# Side-chain replacements in a nanobody against a YCII-related protein

Target, a YCII-related domain-containing protein from Bacillales: MLFMIIVKASKNSEAGNLPSQELREAMSTYNEELVKAGVRVMAKGLHPSSNGVRLSYPKPGEKPVVTDGPFSETNELIAGFILIDVKSREEAIEWAKRMPDPQGFGEGQIELRQVIEFPE

Starting nanobody (VHH): QVQLQESGGGLVQPGGSLRLSCAASGFTLSQYGVSWVRQAPGEGREWVSTIGRRDGDAYYADSVKGRFTIARDNVKNTLYLLMDSLKSDDTAVYYCARPEPGSSEYKYWGQGTQVTVSS

Folding the sequences together gives this model.
């Protein structure tokens, strides 16, 4: 079963402010644990939304509306993600619970979502 | 019930090759992340490689990248470690190991197989 651990953006991540060295080291250790357990498929951080572009489709069949970043609703933005392949939803929740604070500053938030998979 | 049994170790010259096997029973190998771990005399255990549940999800320690290949045969329920360009520093007992789901701590271990790289 494939799950995505989504790291939410924060004011500090959007401003380019890194977490403490202690938190960054804890996250590095967590990633090594995922690898050694054989459950990590991919893990990536994203640049702040100031480098982003949003395309909106308000009118069916017409070209999208293009908006350059930055975007204002930081708790609705993504700072990064980890893709994991696990035996069960319970295992995915256990791995999500083990993640150290990815943001710091009292701003950390993650969301665990199951990925839709189609038969090959 | 869960059992792991390594084989294929031996004495080899520097630059030589070996293939290690790990026969698994009591579980389906492809349903878990499974690893090779080695221990040299007087040293702690060193993680070597892990294969994940998906094909192509193979990971290696920096010390073995480009020389070792982890592989799985799902029909035989057997894990392999293909070792090329062996060096004296690769001399160790090699174990296959599996954690419990949701953990990176290895619960199940084989007995180990000795690899000796010597002139």
């Amino acid at each position: 079963m494939l799950f995505m651990i989504i790291v939410k953006a924060s004011k500090n991540s959007e401003a380019g402010n890194l977490p403490s060295q202690e938190l960054r080291e804890a996250m590095s250790t967590y990633n090594e644990e995922l690898v050694k357990a054989g459950v990590r498929v991919m893990a990536k951080g994203l640049h702040p939304s100031s480098n982003g572009v949003r395309l909106s489709y308000p009118k069916p069949g017409e070209k999208p509306v293009v908006t350059d970043g930055p975007f204002s609703e930081t708790n609705e933005l993504i700072a990064g993600f980890i893709l994991i392949d696990v035996k069960s939803r319970e295992e995915a929740i256990e791995w999500a619970k083990r993640m150290p604070d990815p943001q710091g500053f009292g701003e950390g938030q993650i969301e665990l979502r199951q990925v839709i998979e189609f038969p090959e | 019930q869960v059992q792991l049994q390594e084989s294929g170790g031996g004495l080899v010259q520097p630059g030589g090759s070996l293939r290690l096997s790990c026969a698994a029973s009591g579980f389906t190998l492809s349903q878990y992340g499974v690893s090779w771990v080695r221990q040299a005399p007087g040293e702690g255990r060193e993680w070597v490689s892990t294969i994940g549940r998906r094909d192509g999800d193979a990971y290696y320690a920096d010390s073995v990248k480009g020389r070792f290949t982890i592989a799985r045969d799902n029909v035989k329920n057997t894990l392999y470690l293909l070792m090329d360009s062996l060096k004296s520093d690769d001399t160790a007992v090699y174990y296959c190991a599996r954690p419990e789901p949701g953990s990176s701590e290895y619960k199940y271990w084989g007995q180990g197989t000795q690899v000796t790289v010597s002139s």

The site centres on target residues Glu33 to Val41, where a helix ends and a loop leads into a strand. This stretch offers exposed backbone for hydrogen bonding and small nonpolar side chains for packing. Nearby lie the target's acidic Asp85, Glu91 and Glu117, its basic Lys87 and Arg98, and its Leu2 and Trp95.

The designs form a ranked series of variants, each made from and compared with the best so far, called the template. All structures and binding outcomes are computational estimates, and none has been measured. Numbering is sequential along each chain and follows no antibody scheme. Every replacement is in the binder.

## Design 1: Gly102Tyr

Gly102, in CDR3, hydrogen-bonds through its backbone to target Glu91 and Arg98. With tyrosine here, the design is a poorer predicted binder, and the starting sequence remains the template.

The model finds no reliable pose, so there are no new contacts to inspect. A backbone this close to the target may leave no room for a large ring.

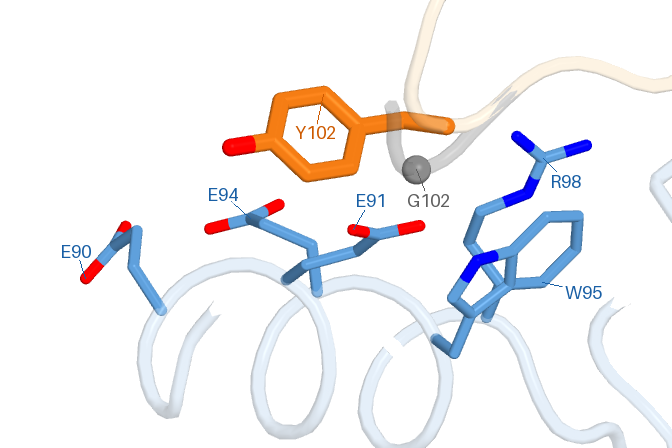
Gly102Tyr near target Glu91, Trp95 and Arg98, with the old side chain in gray, the new one in orange and target residues in blue. In every panel, a dashed line is a polar contact in that particular model; the description keeps to bonds found in a majority of the models.

## Design 2: Gly102Asn and Ser104Val

The same glycine becomes asparagine, while Ser104, which lies against target Glu33, becomes valine. By the model, this design is far less likely to bind, and neither replacement is kept.

Its placement is again uncertain. Both results at position 102 would fit a need for glycine's small size or flexibility, although the valine could also be responsible here.

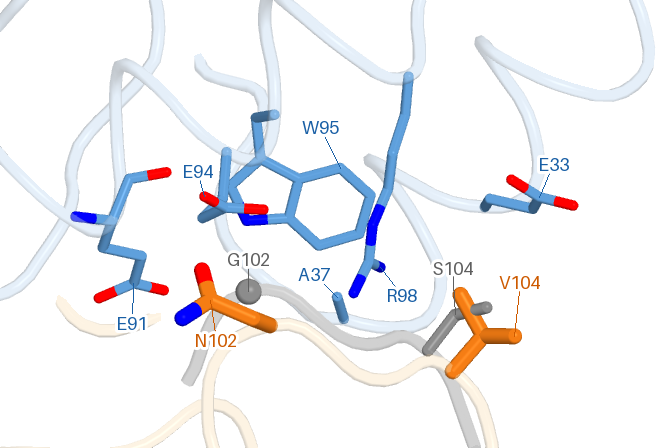
Gly102Asn and Ser104Val, with target Glu33, Glu91, Trp95 and Arg98.

## Design 3: Asp57Val and Tyr59Phe

In CDR2, Asp57 only grazes target Val41, while Tyr59 rests on target Val35 and hydrogen-bonds to the backbone of Arg40. Replacing them with valine and phenylalanine gives a better predicted binder, which becomes the template.

Val57 now packs against target Val41, and Phe59 against Val35 and Arg40. Binder Pro101 shifts from target Glu91 to Lys87, and binder Ser35 loses its hydrogen bond to target Lys36. A nonpolar neighbour plausibly suits Val41 better than a carboxylate does, but this comparison alone cannot separate the two replacements.

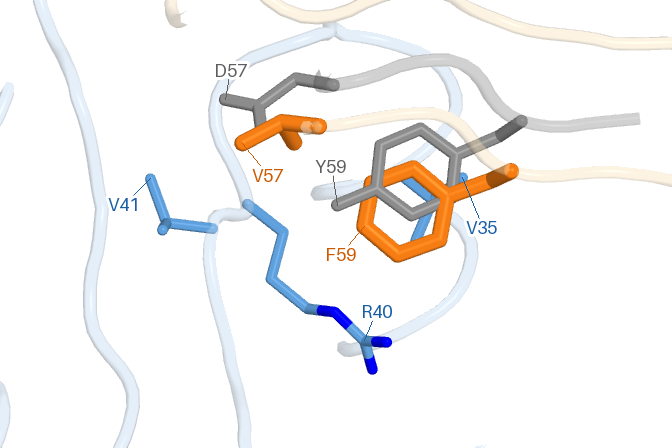
Asp57Val and Tyr59Phe beside target Val35, Arg40 and Val41.

## Design 4: Arg53Gly

Arg53 of CDR2 forms a salt bridge with target Asp85, hydrogen-bonds to the Val86 backbone and leans on Lys87. The glycine variant is expected to be a far weaker binder, so arginine stays.

No dependable pose emerges. Glycine removes the whole side chain and may also loosen the loop.

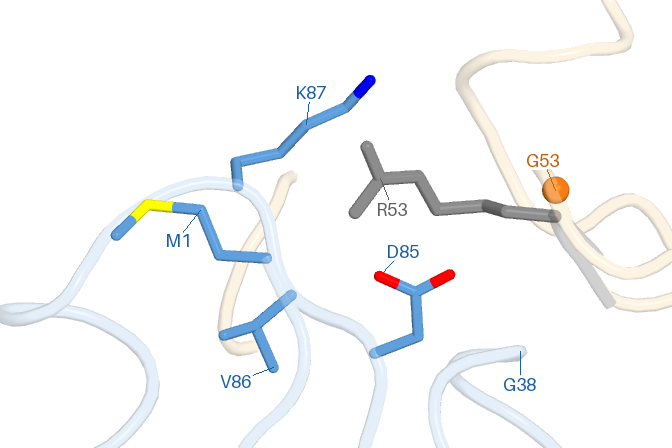
Arg53Gly, with target Asp85, Val86 and Lys87.

## Design 5: Phe59Tyr

Phe59, lying against target Val35 and Arg40, returns to tyrosine. The design is about as likely to bind, by the model, and the template keeps phenylalanine.

Tyrosine preserves the packing and restores the hydrogen bond to the target's Arg40 backbone, to no evident benefit. Because this design differs from the start only by Asp57Val, it points to the valine as the main source of the gain in design 3.

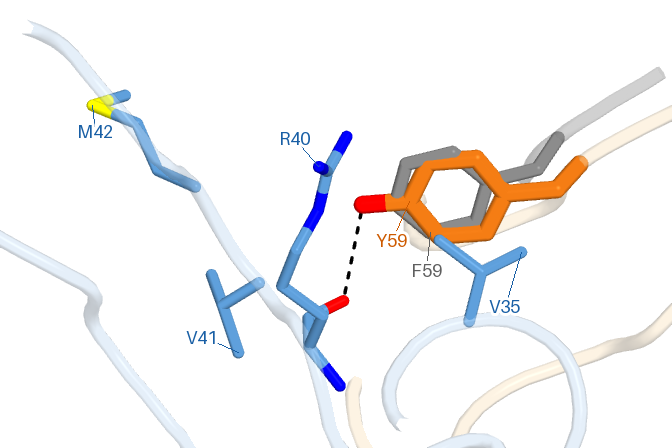
Phe59Tyr among target Val35, Arg40, Val41 and Met42.

## Design 6: Ser35Gln and Arg54His

Ser35 of CDR1, in faint contact with target Lys36, becomes glutamine. Arg54 of CDR2, which forms salt bridges with target Asp85 and Glu117, becomes histidine. The result is a much poorer predicted binder and is set aside.

The model cannot place it with confidence. Lost charge pairing at position 54, crowding at position 35, or both could be responsible.

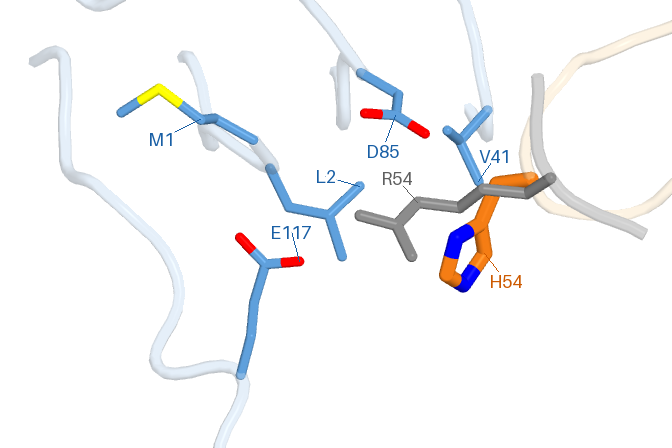
Arg54His, with target Leu2, Val41, Asp85 and Glu117.

## Design 7: Pro99Trp

Pro99 of CDR3 touches target Ala37 at the end of the helix. With tryptophan, the design is expected to be a stronger binder, and it becomes the template.

Trp99 covers both Lys36 and Ala37 of the target, and the surrounding interface adjusts. Binder Gly33 gains a backbone-to-backbone hydrogen bond with target Ala37. Binder Thr50 takes over from framework Trp47 against target Val35 and Lys36, and binder Arg53 gives up its salt bridge to target Asp85. The broad indole probably suits the alanine methyl and the lysine's hydrocarbon stem, though the rearrangement may contribute too.

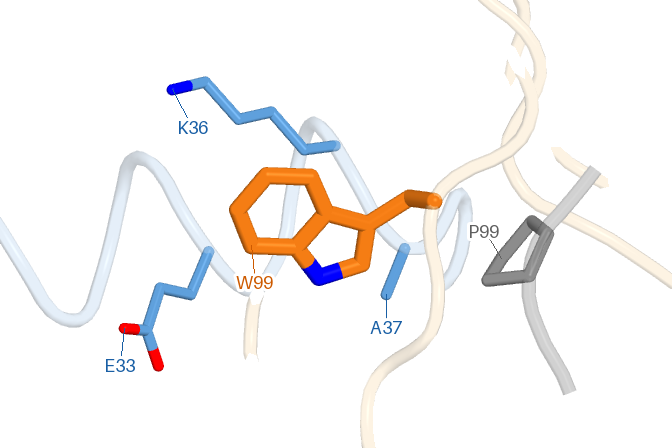
Pro99Trp beside target Glu33, Lys36 and Ala37.

## Design 8: Trp99Arg

Arginine replaces the tryptophan lying over target Lys36 and Ala37. By the model, binding becomes far less likely, and Trp99 is retained.

Arg99 touches both residues and even adds a salt bridge to target Glu33. However, binder Gly33 and Arg53 lose their hydrogen bonds to the target's Ala37 backbone. An added charge pair apparently cannot make up for the fit that the indole supports.

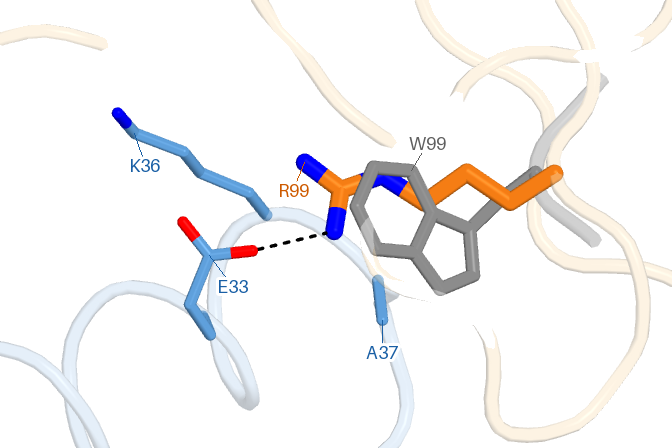
Trp99Arg near target Glu33, Lys36 and Ala37, with the old binder laid onto the new pose.

## Design 9: Gly52Thr

Gly52 of CDR2 just brushes target Gly38. Threonine here makes a poorer predicted binder, leaving the template unchanged.

Thr52 packs against that target glycine, but binder Arg54 and Val57 lose their packing on target Val41, as does binder Pro101 on target Trp95. Binder Asp55 also comes near target Asp85, a like charge. The extra bulk seems to push the binder out of position.

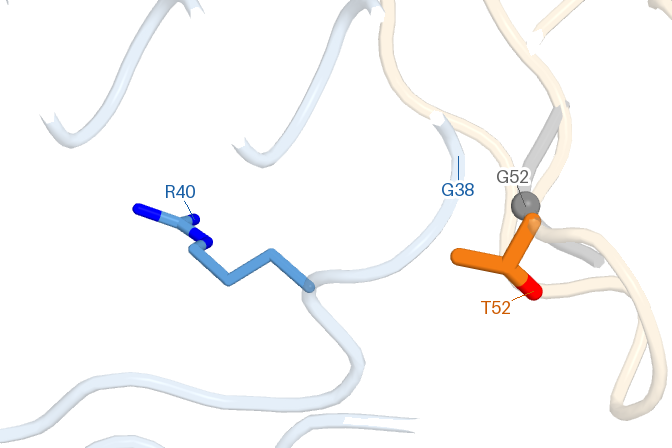
Gly52Thr, with target Gly38 and Arg40.

## Design 10: Gln31Ala and Gly33Trp

In CDR1, alanine replaces Gln31, which scarcely reaches target Lys87, and tryptophan replaces Gly33, whose backbone bonds to that of target Ala37. This design is expected to be a much weaker binder and is not carried forward.

It has no trustworthy pose. A tryptophan where two backbones meet is the likelier cause, but neither replacement is tested alone.

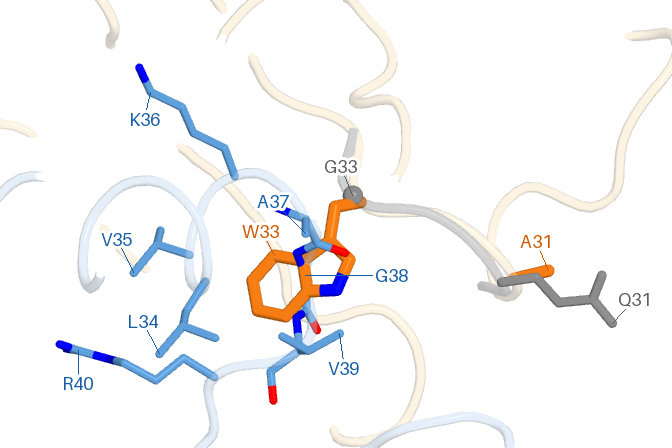
Gln31Ala and Gly33Trp near target Leu34 to Arg40, with the variant laid onto the template's pose.

## Design 11: Gly52Ser and Arg53His

Gly52, at the edge of target Gly38, becomes serine, and Arg53 becomes histidine. In the current template, this arginine hydrogen-bonds to the target backbone at Ala37 and Gly38, lies along Gly38 and Val39, and forms a salt bridge with Glu91. The pair gives a poorer predicted binder and is dropped.

Ser52 makes only glancing contact with target Gly38 and Arg40. His53 keeps both hydrogen bonds and adds one to the target's Asp85 backbone, but lacks the Val39 contact and the salt bridge. Binder Pro101 also loses its contacts with target Trp95 and Arg98. Reduced reach and charge at position 53 may matter, as may bulk at 52.

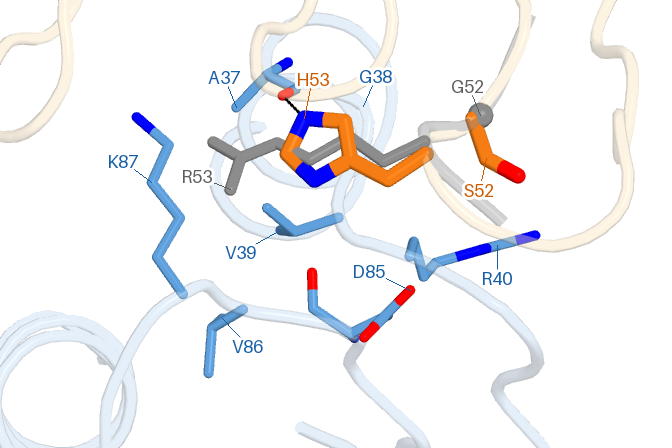
Gly52Ser and Arg53His, with target Ala37 to Arg40 and Asp85 to Lys87.

## Design 12: Trp99Met

Methionine takes the place of Trp99 against target Lys36 and Ala37. The design is a far poorer predicted binder, so tryptophan stays.

Met99 touches the same residues, yet further along CDR3, Pro101 comes away from target Trp95, and both Pro101 and Ser104 lose hydrogen bonds to target Arg98. Taken with proline and arginine, this suggests that position 99 needs a large, rigid surface, and that nonpolar character alone is insufficient.

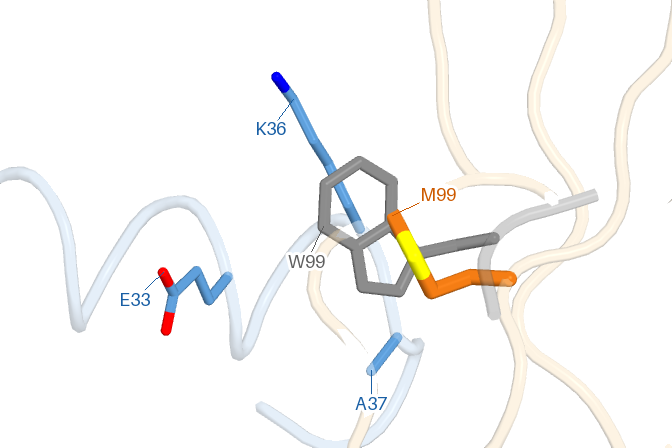
Trp99Met beside target Glu33, Lys36 and Ala37.

## Design 13: Ser104Gly

Ser104 of CDR3 hydrogen-bonds to target Arg98. With glycine, the design is a comparable predicted binder, and the template keeps serine.

Gly104 lacks that bond and only skims target Glu33. The bond therefore seems to contribute little, as is common where water can substitute for a polar partner.

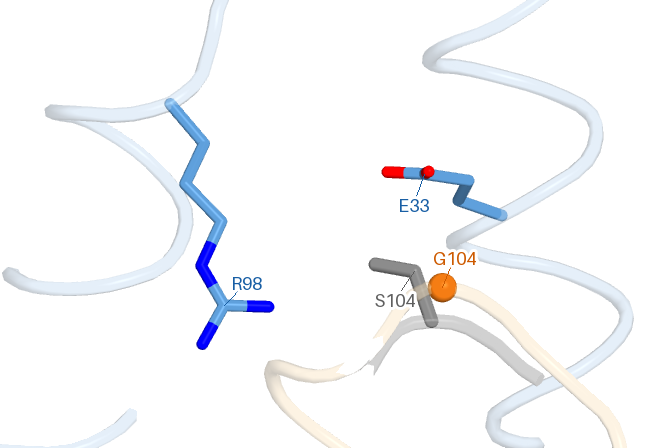
Ser104Gly, with target Glu33 and Arg98.

## Design 14: Ser104Ile

The same serine, partner to target Arg98, becomes isoleucine. This design is less likely to bind, by the model, and is not kept.

Ile104 makes marginal contact with target Glu33 and Arg98, while binder Pro101 loses its hold on target Trp95 and Arg98. Since glycine is tolerated, branched bulk disturbing the loop is a better explanation than the missing hydroxyl.

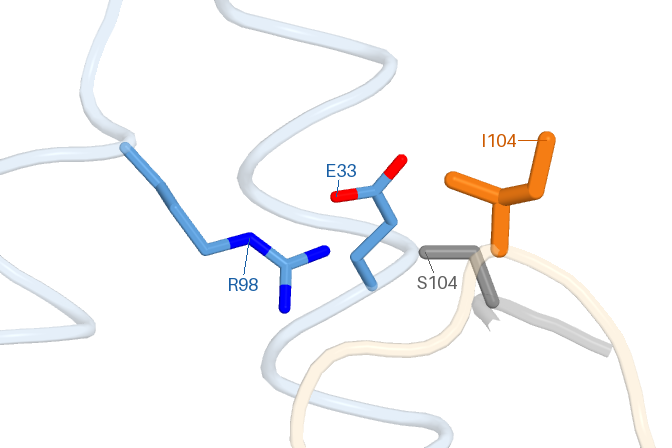
Ser104Ile, with target Glu33 and Arg98.

## Design 15: Phe59Leu

The Phe59 ring spans target Val35 and Arg40. The leucine variant is expected to be a far weaker binder, and phenylalanine remains.

Leu59 still reaches target Val35 but no longer Arg40. Phenylalanine and tyrosine fare alike, so the useful feature is probably an aromatic ring wide enough to meet both.

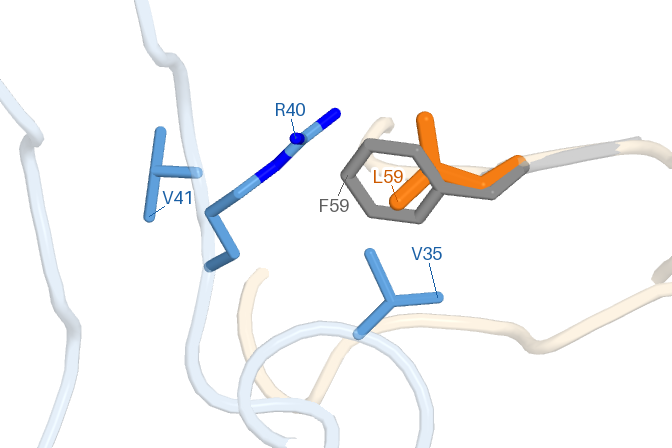
Phe59Leu beside target Val35, Arg40 and Val41.

## Design 16: Arg54His

Arg54 lies against target Val41 and Asp85 and pairs its charge with Asp85 and Glu117. Histidine, now introduced alone, gives a poorer predicted binder, and the template stands.

His54 touches target Asp85 but forms neither salt bridge, and binder Arg53 and Pro101 lose contacts too. A shorter, mostly neutral side chain appears ill suited to this acidic patch. The larger drop in design 6 could reflect Ser35Gln, although the templates differ.

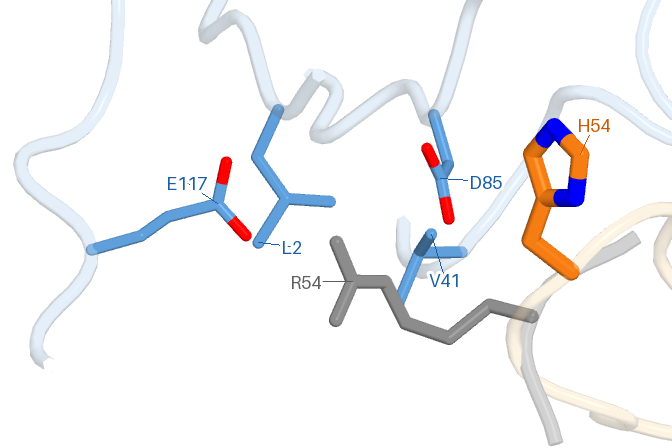
Arg54His among target Leu2, Val41, Asp85 and Glu117.

## Design 17: Arg53Ser

Serine replaces Arg53, which follows target Ala37 to Val39 and reaches Glu91. By the model, the design is much less likely to bind, so arginine is retained.

Ser53 hydrogen-bonds to the target's Gly38 backbone, but the other contacts at this position disappear, along with packing elsewhere on target Val41 and Trp95. In line with the glycine and histidine variants, arginine's length and charge both seem useful.

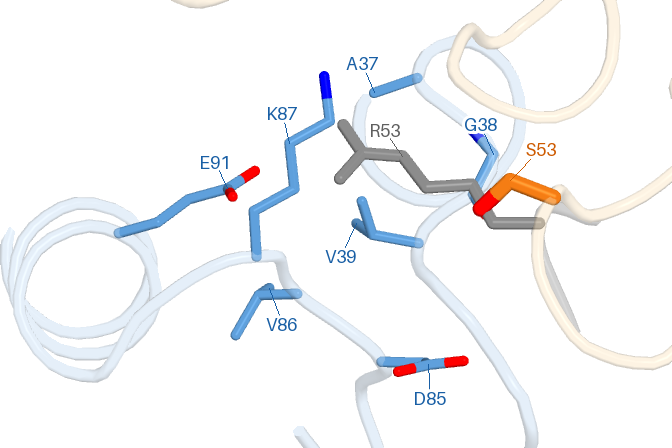
Arg53Ser, with target Ala37, Gly38, Val39 and Glu91.

## Design 18: Ile51Thr

Ile51 of CDR2 has only slight contact with target Gly38. Threonine leaves the design about as likely to bind, by the model, and is not adopted.

Thr51 is just as peripheral, and binder Arg54 loses its packing on target Val41 without evident cost. Position 51 appears to contribute little through direct contact.

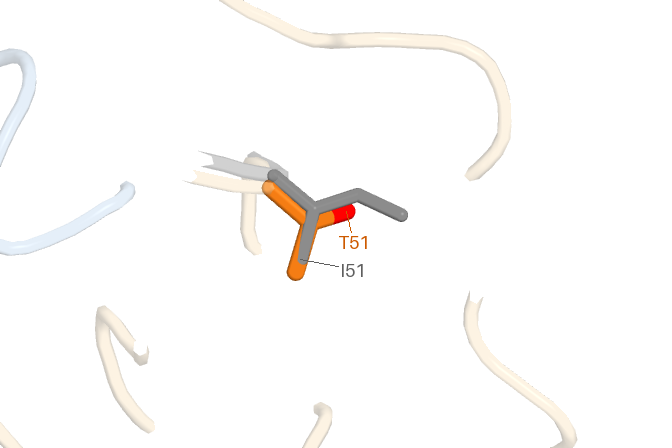
Ile51Thr, with no target residue close enough to be drawn.

## Design 19: Ile51Tyr

The same isoleucine, on the fringe of target Gly38, becomes tyrosine. This design is a better predicted binder and becomes the template.

Tyr51 has no consistent contact with the target, so the contacts do not explain the gain. An indirect effect on the shape of CDR2 is possible.

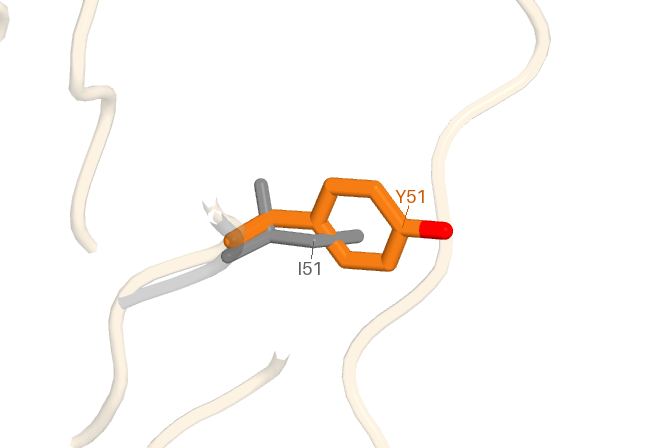
Ile51Tyr, with no target residue near enough to appear.

## The resulting nanobody

The best of the series is design 19: QVQLQESGGGLVQPGGSLRLSCAASGFTLSQYGVSWVRQAPGEGREWVSTYGRRDGVAFYADSVKGRFTIARDNVKNTLYLLMDSLKSDDTAVYYCARWEPGSSEYKYWGQGTQVTVSS

It carries Ile51Tyr, Asp57Val, Tyr59Phe and Pro99Trp. It is a far better predicted binder than the start, although confidence in its modelled interface is moderate.

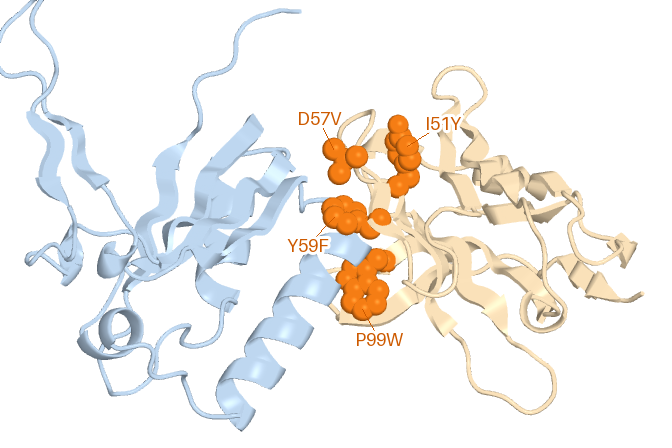
The whole final complex, with the target in pale blue, the binder in pale orange and side chains that differ from the start as orange spheres.

## What this target wants from a binder

The predictions favor broad packing along target Val35 to Val41. The binder supplies this with tryptophan at 99 over target Lys36 and Ala37, an aromatic ring at 59 across target Val35 and Arg40, and valine at 57 against target Val41. They also favor arginines at binder positions 53 and 54, the first following the target's loop and reaching Glu91, the second pairing with its Asp85 and Glu117. Tyrosine at 51 is favored for reasons that remain unclear.

Where the chains approach closely, the predictions favor small binder residues: glycine at 52 and 102, probably glycine at 33, and serine or glycine at 104. They argue against adding bulk at those positions, shortening either arginine, or exchanging the rings at 59 and 99 for nonaromatic side chains, even when doing so adds a salt bridge.